Researcher: How does the starting nanobody sit on this Acidobacteriota acylphosphatase?

Target: MNIARRFFISGEVQGVGYRFFAQRAAARHQITGYVRNLPDGRVEVWAEGMPANIEGFKKDLATGPRLAIVEKIEEVAVEPTGQYTSFLIER

Starting binder: QLQLVESGGGLVQAGGSMRLSCAASGFSSDSIMGWHRQAPGKQRELVAKIIDGETYYDDSVKGRFTISRDNTKNTVYLQMNSLKVEDTAVYYCAALKWEPSFIERYWGQGTQVTVSS

Co-folded model of the target and the binder:
């Protein structure tokens, strides 16, 4: 059964290729949803997938691309929508 | 009490080898552990990480550096071979600690590695 999580990533995470990294990680873990930059400097990720895949994806989000420095990730359980067919970069 | 203490840095000639150690207290075996470095005037960058026995490396160090973890000693190592002057930096041990609803990163104080030509 798919679950859904909303992640808020803090640190040096904008302008370092984080959203593209997240999209490729989502593809590897069969995650649908989106990633976007927030005005406050955080990155937001919405992820839907199987529990084990969400765990693997979360570990990749914590790593980030080479120049990212992830200082904190907040995770919120949410209801899966079932409406995403891919993982999109949003503005 | 959470603590990361680096050791093993110093001066080495180019082409040489050096092993860094990071003694970690208060971190579980499922923590993401890694090494970052910061050269003068540059941003701190990821060098290597280890999670659940799987390793990841920056392209600039692949084939030359090896990260490993000894869970019985709560210690993470960075074996650095074929060192180059460009590897000169302060090396920081880092750990991400898992909490029920968030992840938080912790840093050691750093150890200097200087590679002379």
């Amino acid at each position: 059964m798919n679950i859904a999580r909303r992640f808020f990533i803090s640190g040096e995470v904008q302008g370092v290729g984080y959203r593209f990294f997240a999209q490729r990680a989502a593809a590897r873990h069969q995650i649908t949803g989106y990633v976007r930059n927030l005005p406050d400097g955080r990155v937001e990720v919405w992820a839907e997938g199987m529990p084990a895949n969400i765990e693997g994806f979360k570990k990749d989000l914590a790593t980030g691309p080479r120049l990212a420095i992830v200082e904190k990730i907040e995770e919120v359980a949410v209801e899966p929508t079932g409406q995403y067919t891919s993982f999109l970069i949003e503005r | 009490q959470l603590q990361l203490v680096e050791s093993g840095g110093g001066l080495v000639q180019a082409g040489g080898s050096m092993r860094l150690s990071c003694a970690a207290s208060g971190f579980s075996s499922d923590s993401i552990m890694g090494w970052h470095r910061q050269a003068p005037g540059k941003q701190r960058e990821l060098v290597a990480k280890i999670i659940d026995g799987e390793t990841y490396y920056d392209d600039s160090v692949k084939g030359r550096f090896t990260i490993s973890r000894d869970n019985t000693k709560n210690t993470v190592y960075l074996q650095m071979n074929s060192l180059k002057v460009e590897d000169t930096a302060v090396y920081y041990c880092a750990a991400l600690k898992w909490e029920p609803s968030f992840i938080e990163r912790y840093w050691g104080q750093g150890t200097q590695v200087t590679v002379s030509s």

Modeller: All structures and binding outcomes here are computed, not measured. With each chain numbered sequentially, the binder's CDR3 pairs backbone to backbone with a target strand at Glu71, Ile73 and Glu75. CDR2 and CDR3 side chains cover the target helix bearing Lys58, Lys59, Ala62 and Thr63, while binder Glu45 and Asp58 form salt bridges with target loop residue Arg66.

Researcher: What about alanine in place of binder Asp58 and glycine in place of Leu96?

Modeller: Predicted affinity falls. The substitutions remove the charge pairing with target Arg66 and the side chain covering Ala62. Either loss could matter, but the variant cannot be placed reliably.

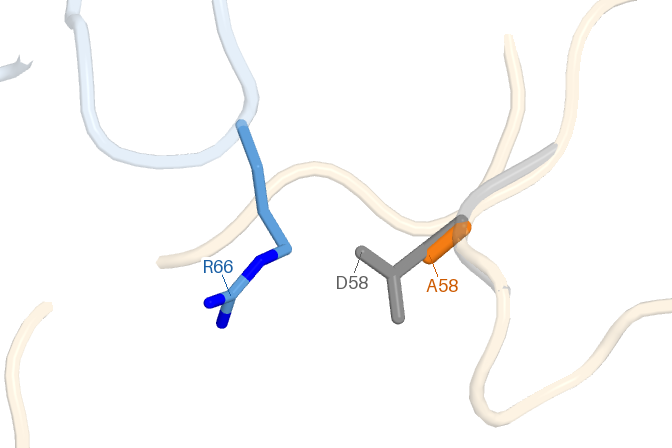
Alanine in place of Asp58, overlaid on the parent's pose near target Arg66, with the old side chain gray, the new orange and target residues blue. Here and below, any dashes link polar atoms that lie close in one sampled model; a bond that most other predictions lack is treated as absent in the text.

Researcher: Tyrosine in place of Trp98 and histidine in place of Arg105, both in CDR3?

Modeller: That is predicted to be damaging. In the parent, the best design so far, Trp98 lies against target Lys58 and Lys59, and binder Arg105 hydrogen-bonds to the backbone of target Val70. Smaller side chains may fall short, though the new pose is uncertain.

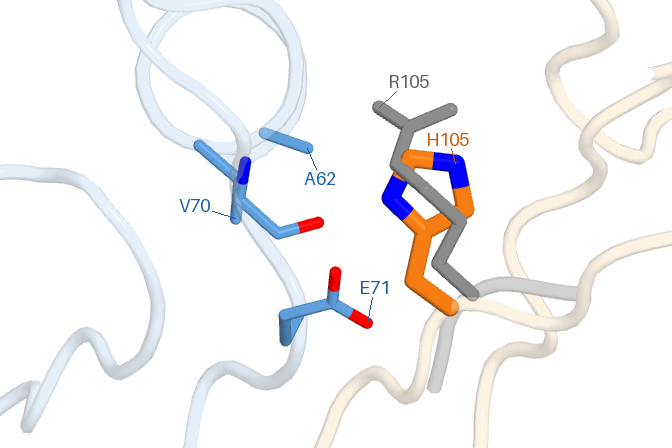
Histidine in place of Arg105, with target Ala62, Val70 and Glu71.

Researcher: Glutamate in place of Asp52 and aspartate in place of Ser101?

Modeller: This variant is less likely to bind, by the model, and its pose is unresolved. Asp52 originally pairs with target Lys59, and binder Ser101 with the backbone of target Glu75, whose charge might repel an aspartate.

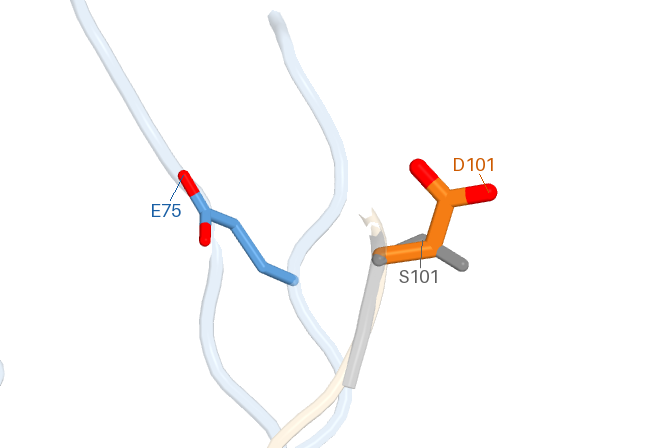
Aspartate in place of Ser101, with target Glu75.

Researcher: Tyrosine in place of Ile51 and arginine in place of Glu104?

Modeller: The pair is predicted to be tolerated, without gain, so the parent stays. Tyrosine preserves CDR2's packing against target Lys59, but binder Asp52 loses its salt bridge. Glu104 only grazes target Glu71, whereas arginine brings positive charge near target Lys72.

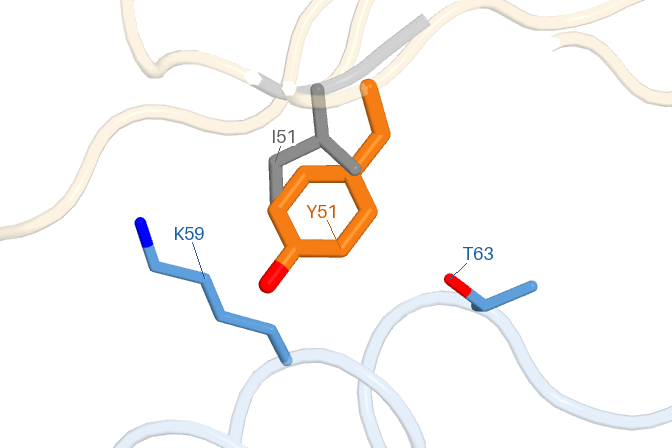
Tyrosine in place of Ile51, with target Lys59 and Thr63.

Researcher: Aspartate in place of Tyr56 and phenylalanine in place of Leu96?

Modeller: Predicted affinity rises, and both carry forward. Phenylalanine extends leucine's contact with target Ala62 to Val70, and binder Ile32 now meets target Lys59. Position 56 makes no lasting contact either way, so greater hydrophobic coverage is a plausible, though not isolated, cause.

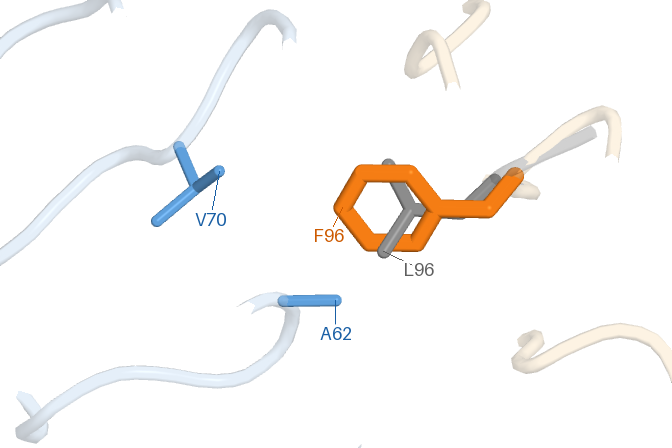
Phenylalanine in place of Leu96, with target Ala62 and Val70.

Researcher: Valine in place of Ile103 and lysine in place of Glu104?

Modeller: Expected affinity is about unchanged, and neither is kept. The shorter valine loses target Ala62 but retains the packing and backbone bond with Ile73. Position 104 only brushes the target with either charge.

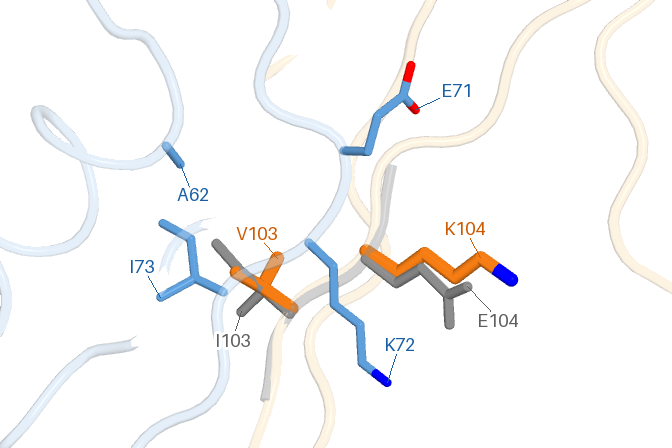
Valine in place of Ile103 and lysine in place of Glu104, with target Ala62, Glu71, Lys72 and Ile73.

Researcher: Threonine in place of Ser101 and tyrosine in place of Phe102?

Modeller: This trial is predicted to be advantageous and supplies the new parent. Threonine keeps the backbone bond to target Glu75, and tyrosine rests on target Lys72 and Glu74 like phenylalanine. Binder Lys62 approaches the like-charged target Arg66. These contacts do not explain the gain.

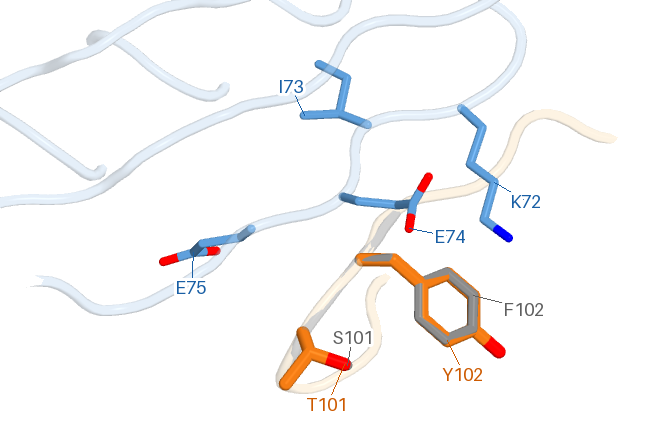
Threonine in place of Ser101 and tyrosine in place of Phe102, with target Lys72 through Glu75.

Researcher: Glutamate in place of CDR1's Ile32 and leucine in place of Tyr102?

Modeller: Together they are expected to enhance affinity, and both stay. Position 32 leaves target Lys59 and just skims Thr63, while leucine keeps target Lys72 but loses Glu74. Binder Ile103 shifts from target Ala62 to Lys58, and binder Trp107 gains target Glu71. That repacking may outweigh the losses.

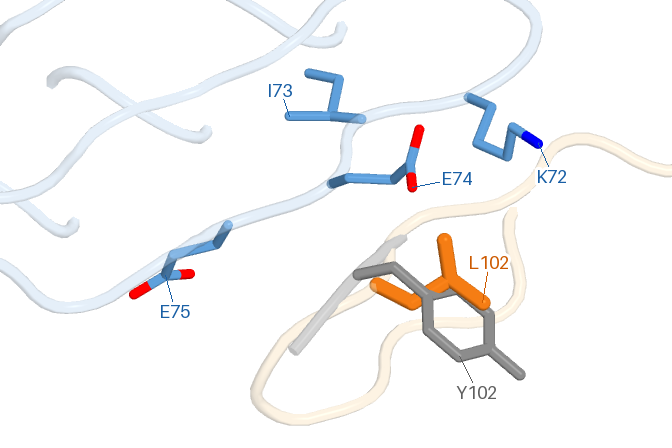
Leucine in place of Tyr102, with target Lys72 through Glu75.

Researcher: Leucine in place of Phe96 and aspartate in place of Trp98?

Modeller: Predicted affinity holds roughly level, and the parent remains. Leucine loses target Val70 and scarcely reaches Ala62, while aspartate gives up tryptophan's packing against target Lys58 and Lys59. The contacts leave this tolerance unexplained.

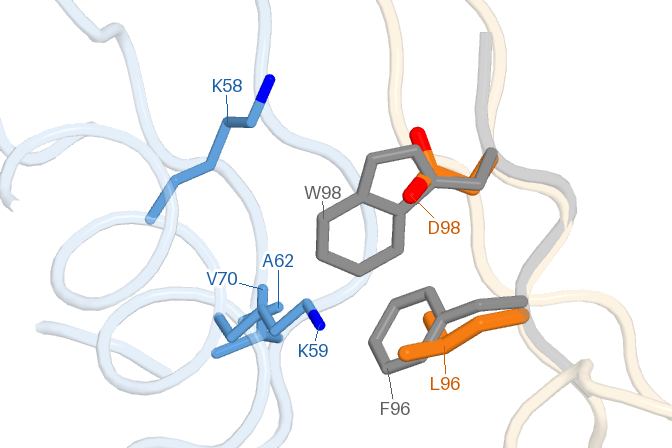
Leucine in place of Phe96 and aspartate in place of Trp98, with target Lys58, Lys59, Ala62 and Val70.

Researcher: Tyrosine in place of both Phe96 and Arg105?

Modeller: This is expected to be a much weaker binder, with no dependable pose. A hydroxyl may suit the nonpolar patch at target Ala62 and Val70 poorly, and a rigid ring may not reproduce arginine's contacts with target Val70 and Glu71.

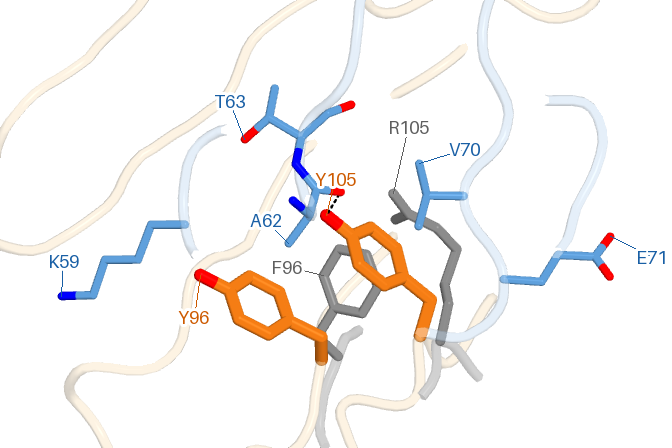
Tyrosine in place of Phe96 and Arg105, with target Lys59, Ala62, Thr63, Val70 and Glu71.

Researcher: Proline in place of Lys49 and phenylalanine in place of Leu102?

Modeller: Predicted affinity falls sharply. Position 49 still only grazes target Thr63, and phenylalanine regains target Glu74. Binder Glu45 and Leu46 engage target Arg66, but the recent repacking of binder Ile103 and Trp107 reverses. Since earlier parents accommodate Phe102, proline distorting the backbone at CDR2 is the likelier cause.

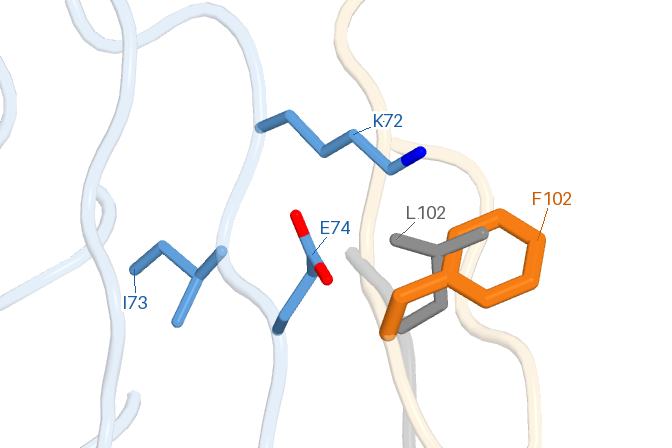
Phenylalanine in place of Leu102, with target Lys72, Ile73 and Glu74.

Researcher: Tyrosine in place of Trp98 and phenylalanine in place of Ile103?

Modeller: They are expected to reduce affinity. Tyrosine holds target Lys59 but loses Lys58. Phenylalanine keeps the backbone bond, yet trades packing against target Ile73 for Lys59, perhaps because it is too bulky beside the strand.

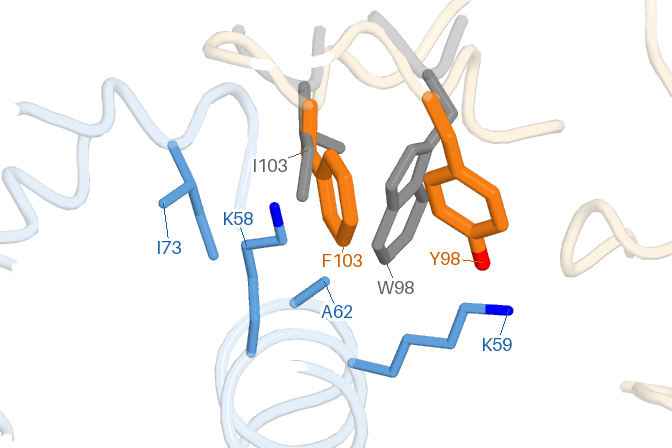
Tyrosine in place of Trp98 and phenylalanine in place of Ile103, with target Lys58, Lys59, Ala62 and Ile73.

Researcher: Tryptophan in place of Ile51 and valine in place of Ile103?

Modeller: By the model, this design is more likely to bind, and it becomes the parent. Ile51 no longer makes steady contact, whereas tryptophan reaches target Lys59. Valine keeps only the backbone bond to target Ile73. Binder Pro100 gains a backbone hydrogen bond to target Lys58, and binder Glu104 settles against target Lys72. A broad ring against lysine's hydrocarbon stem may help.

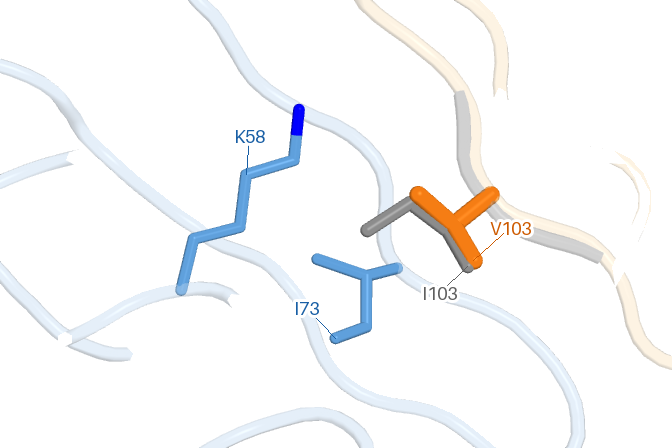
Valine in place of Ile103, with target Lys58 and Ile73.

Researcher: Asparagine in place of Thr101 and histidine in place of Arg105?

Modeller: These are predicted to be severely damaging. The original residues bond to target Glu75 and Glu71, at opposite ends of the strand pairing. That pairing may be disrupted, though no trustworthy pose shows it.

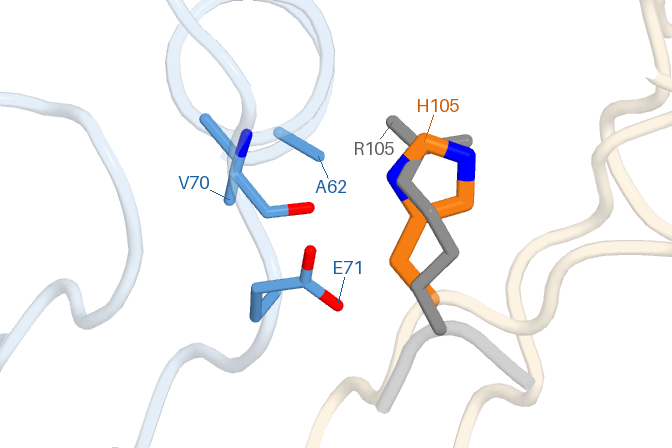
Histidine in place of Arg105, with target Ala62, Val70 and Glu71.

Researcher: Tyrosine in place of both Trp51 and Arg105?

Modeller: The model makes this variant far less likely to bind and cannot place it confidently. Tryptophan's packing against target Lys59 and arginine's bond to target Val70 may both suffer.

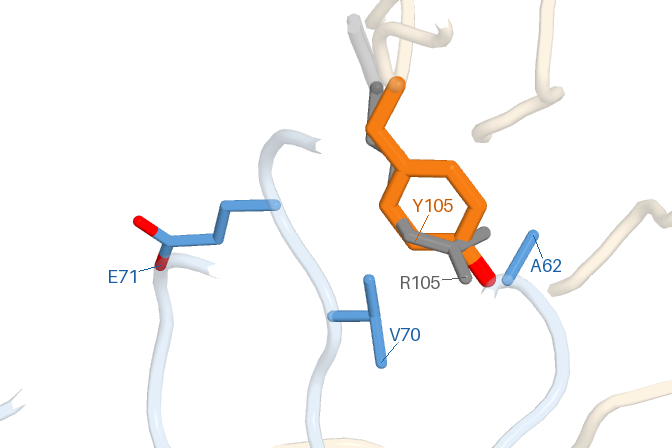
Tyrosine in place of Arg105, with target Ala62, Val70 and Glu71.

Researcher: Phenylalanine in place of Trp98 and alanine in place of Glu99?

Modeller: A weaker binder is expected. The smaller ring keeps target Lys58 and Lys59 but misses Ala62, and alanine removes a negative charge near target Lys58. Binder Trp51 and Pro100 lose their contacts, and new ones from binder Lys49, Tyr57 and Val103 apparently do not compensate.

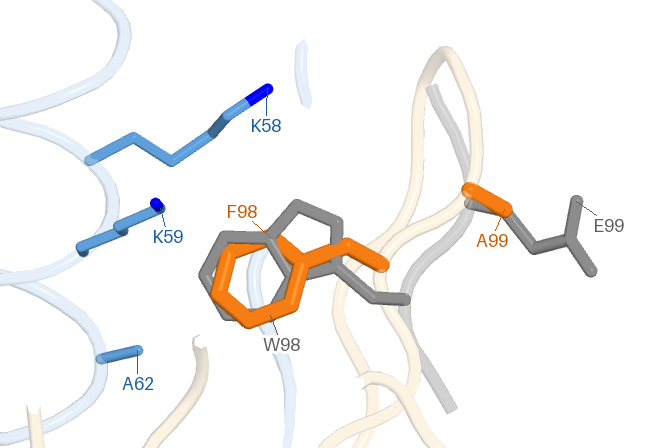
Phenylalanine in place of Trp98 and alanine in place of Glu99, with target Lys58, Lys59 and Ala62.

Researcher: Which design is best overall?

Modeller: The one carrying Glu32, Trp51, Asp56, Phe96, Thr101, Leu102 and Val103, expected to be a far stronger binder than the start: QLQLVESGGGLVQAGGSMRLSCAASGFSSDSEMGWHRQAPGKQRELVAKIWDGETDYDDSVKGRFTISRDNTKNTVYLQMNSLKVEDTAVYYCAAFKWEPTLVERYWGQGTQVTVSS

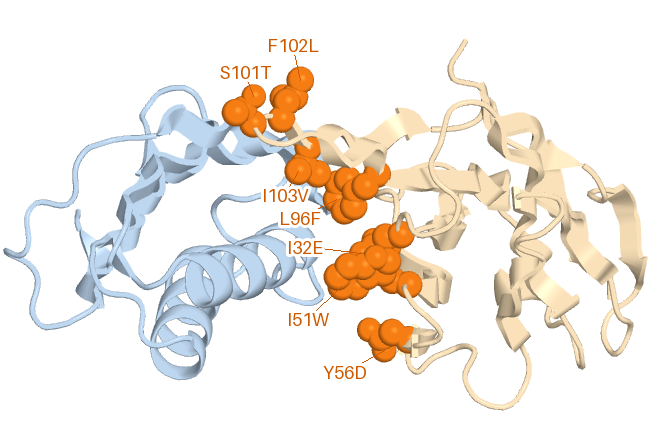
The final complex, target pale blue and binder pale orange, with side chains that differ from the start as orange spheres.

Researcher: What does this target want from a binder?

Modeller: The predictions favor backbone pairing from binder positions 101, 103 and 105 to target Glu75, Ile73 and Glu71. That suits serine or threonine at 101, a compact branched side chain at 103 and arginine at 105, with binder Leu102 and Trp107 packing alongside. They also favor large aromatics at binder positions 51, 96 and 98 over the target helix, although one variant does about as well without the latter two. Binder Asp58 supplies an acid for target Arg66.

They disfavor proline at 49, phenylalanine at 103, smaller rings at 98 and, most consistently, histidine or tyrosine at 105. Because every substitution comes paired with another, each preference remains an inference.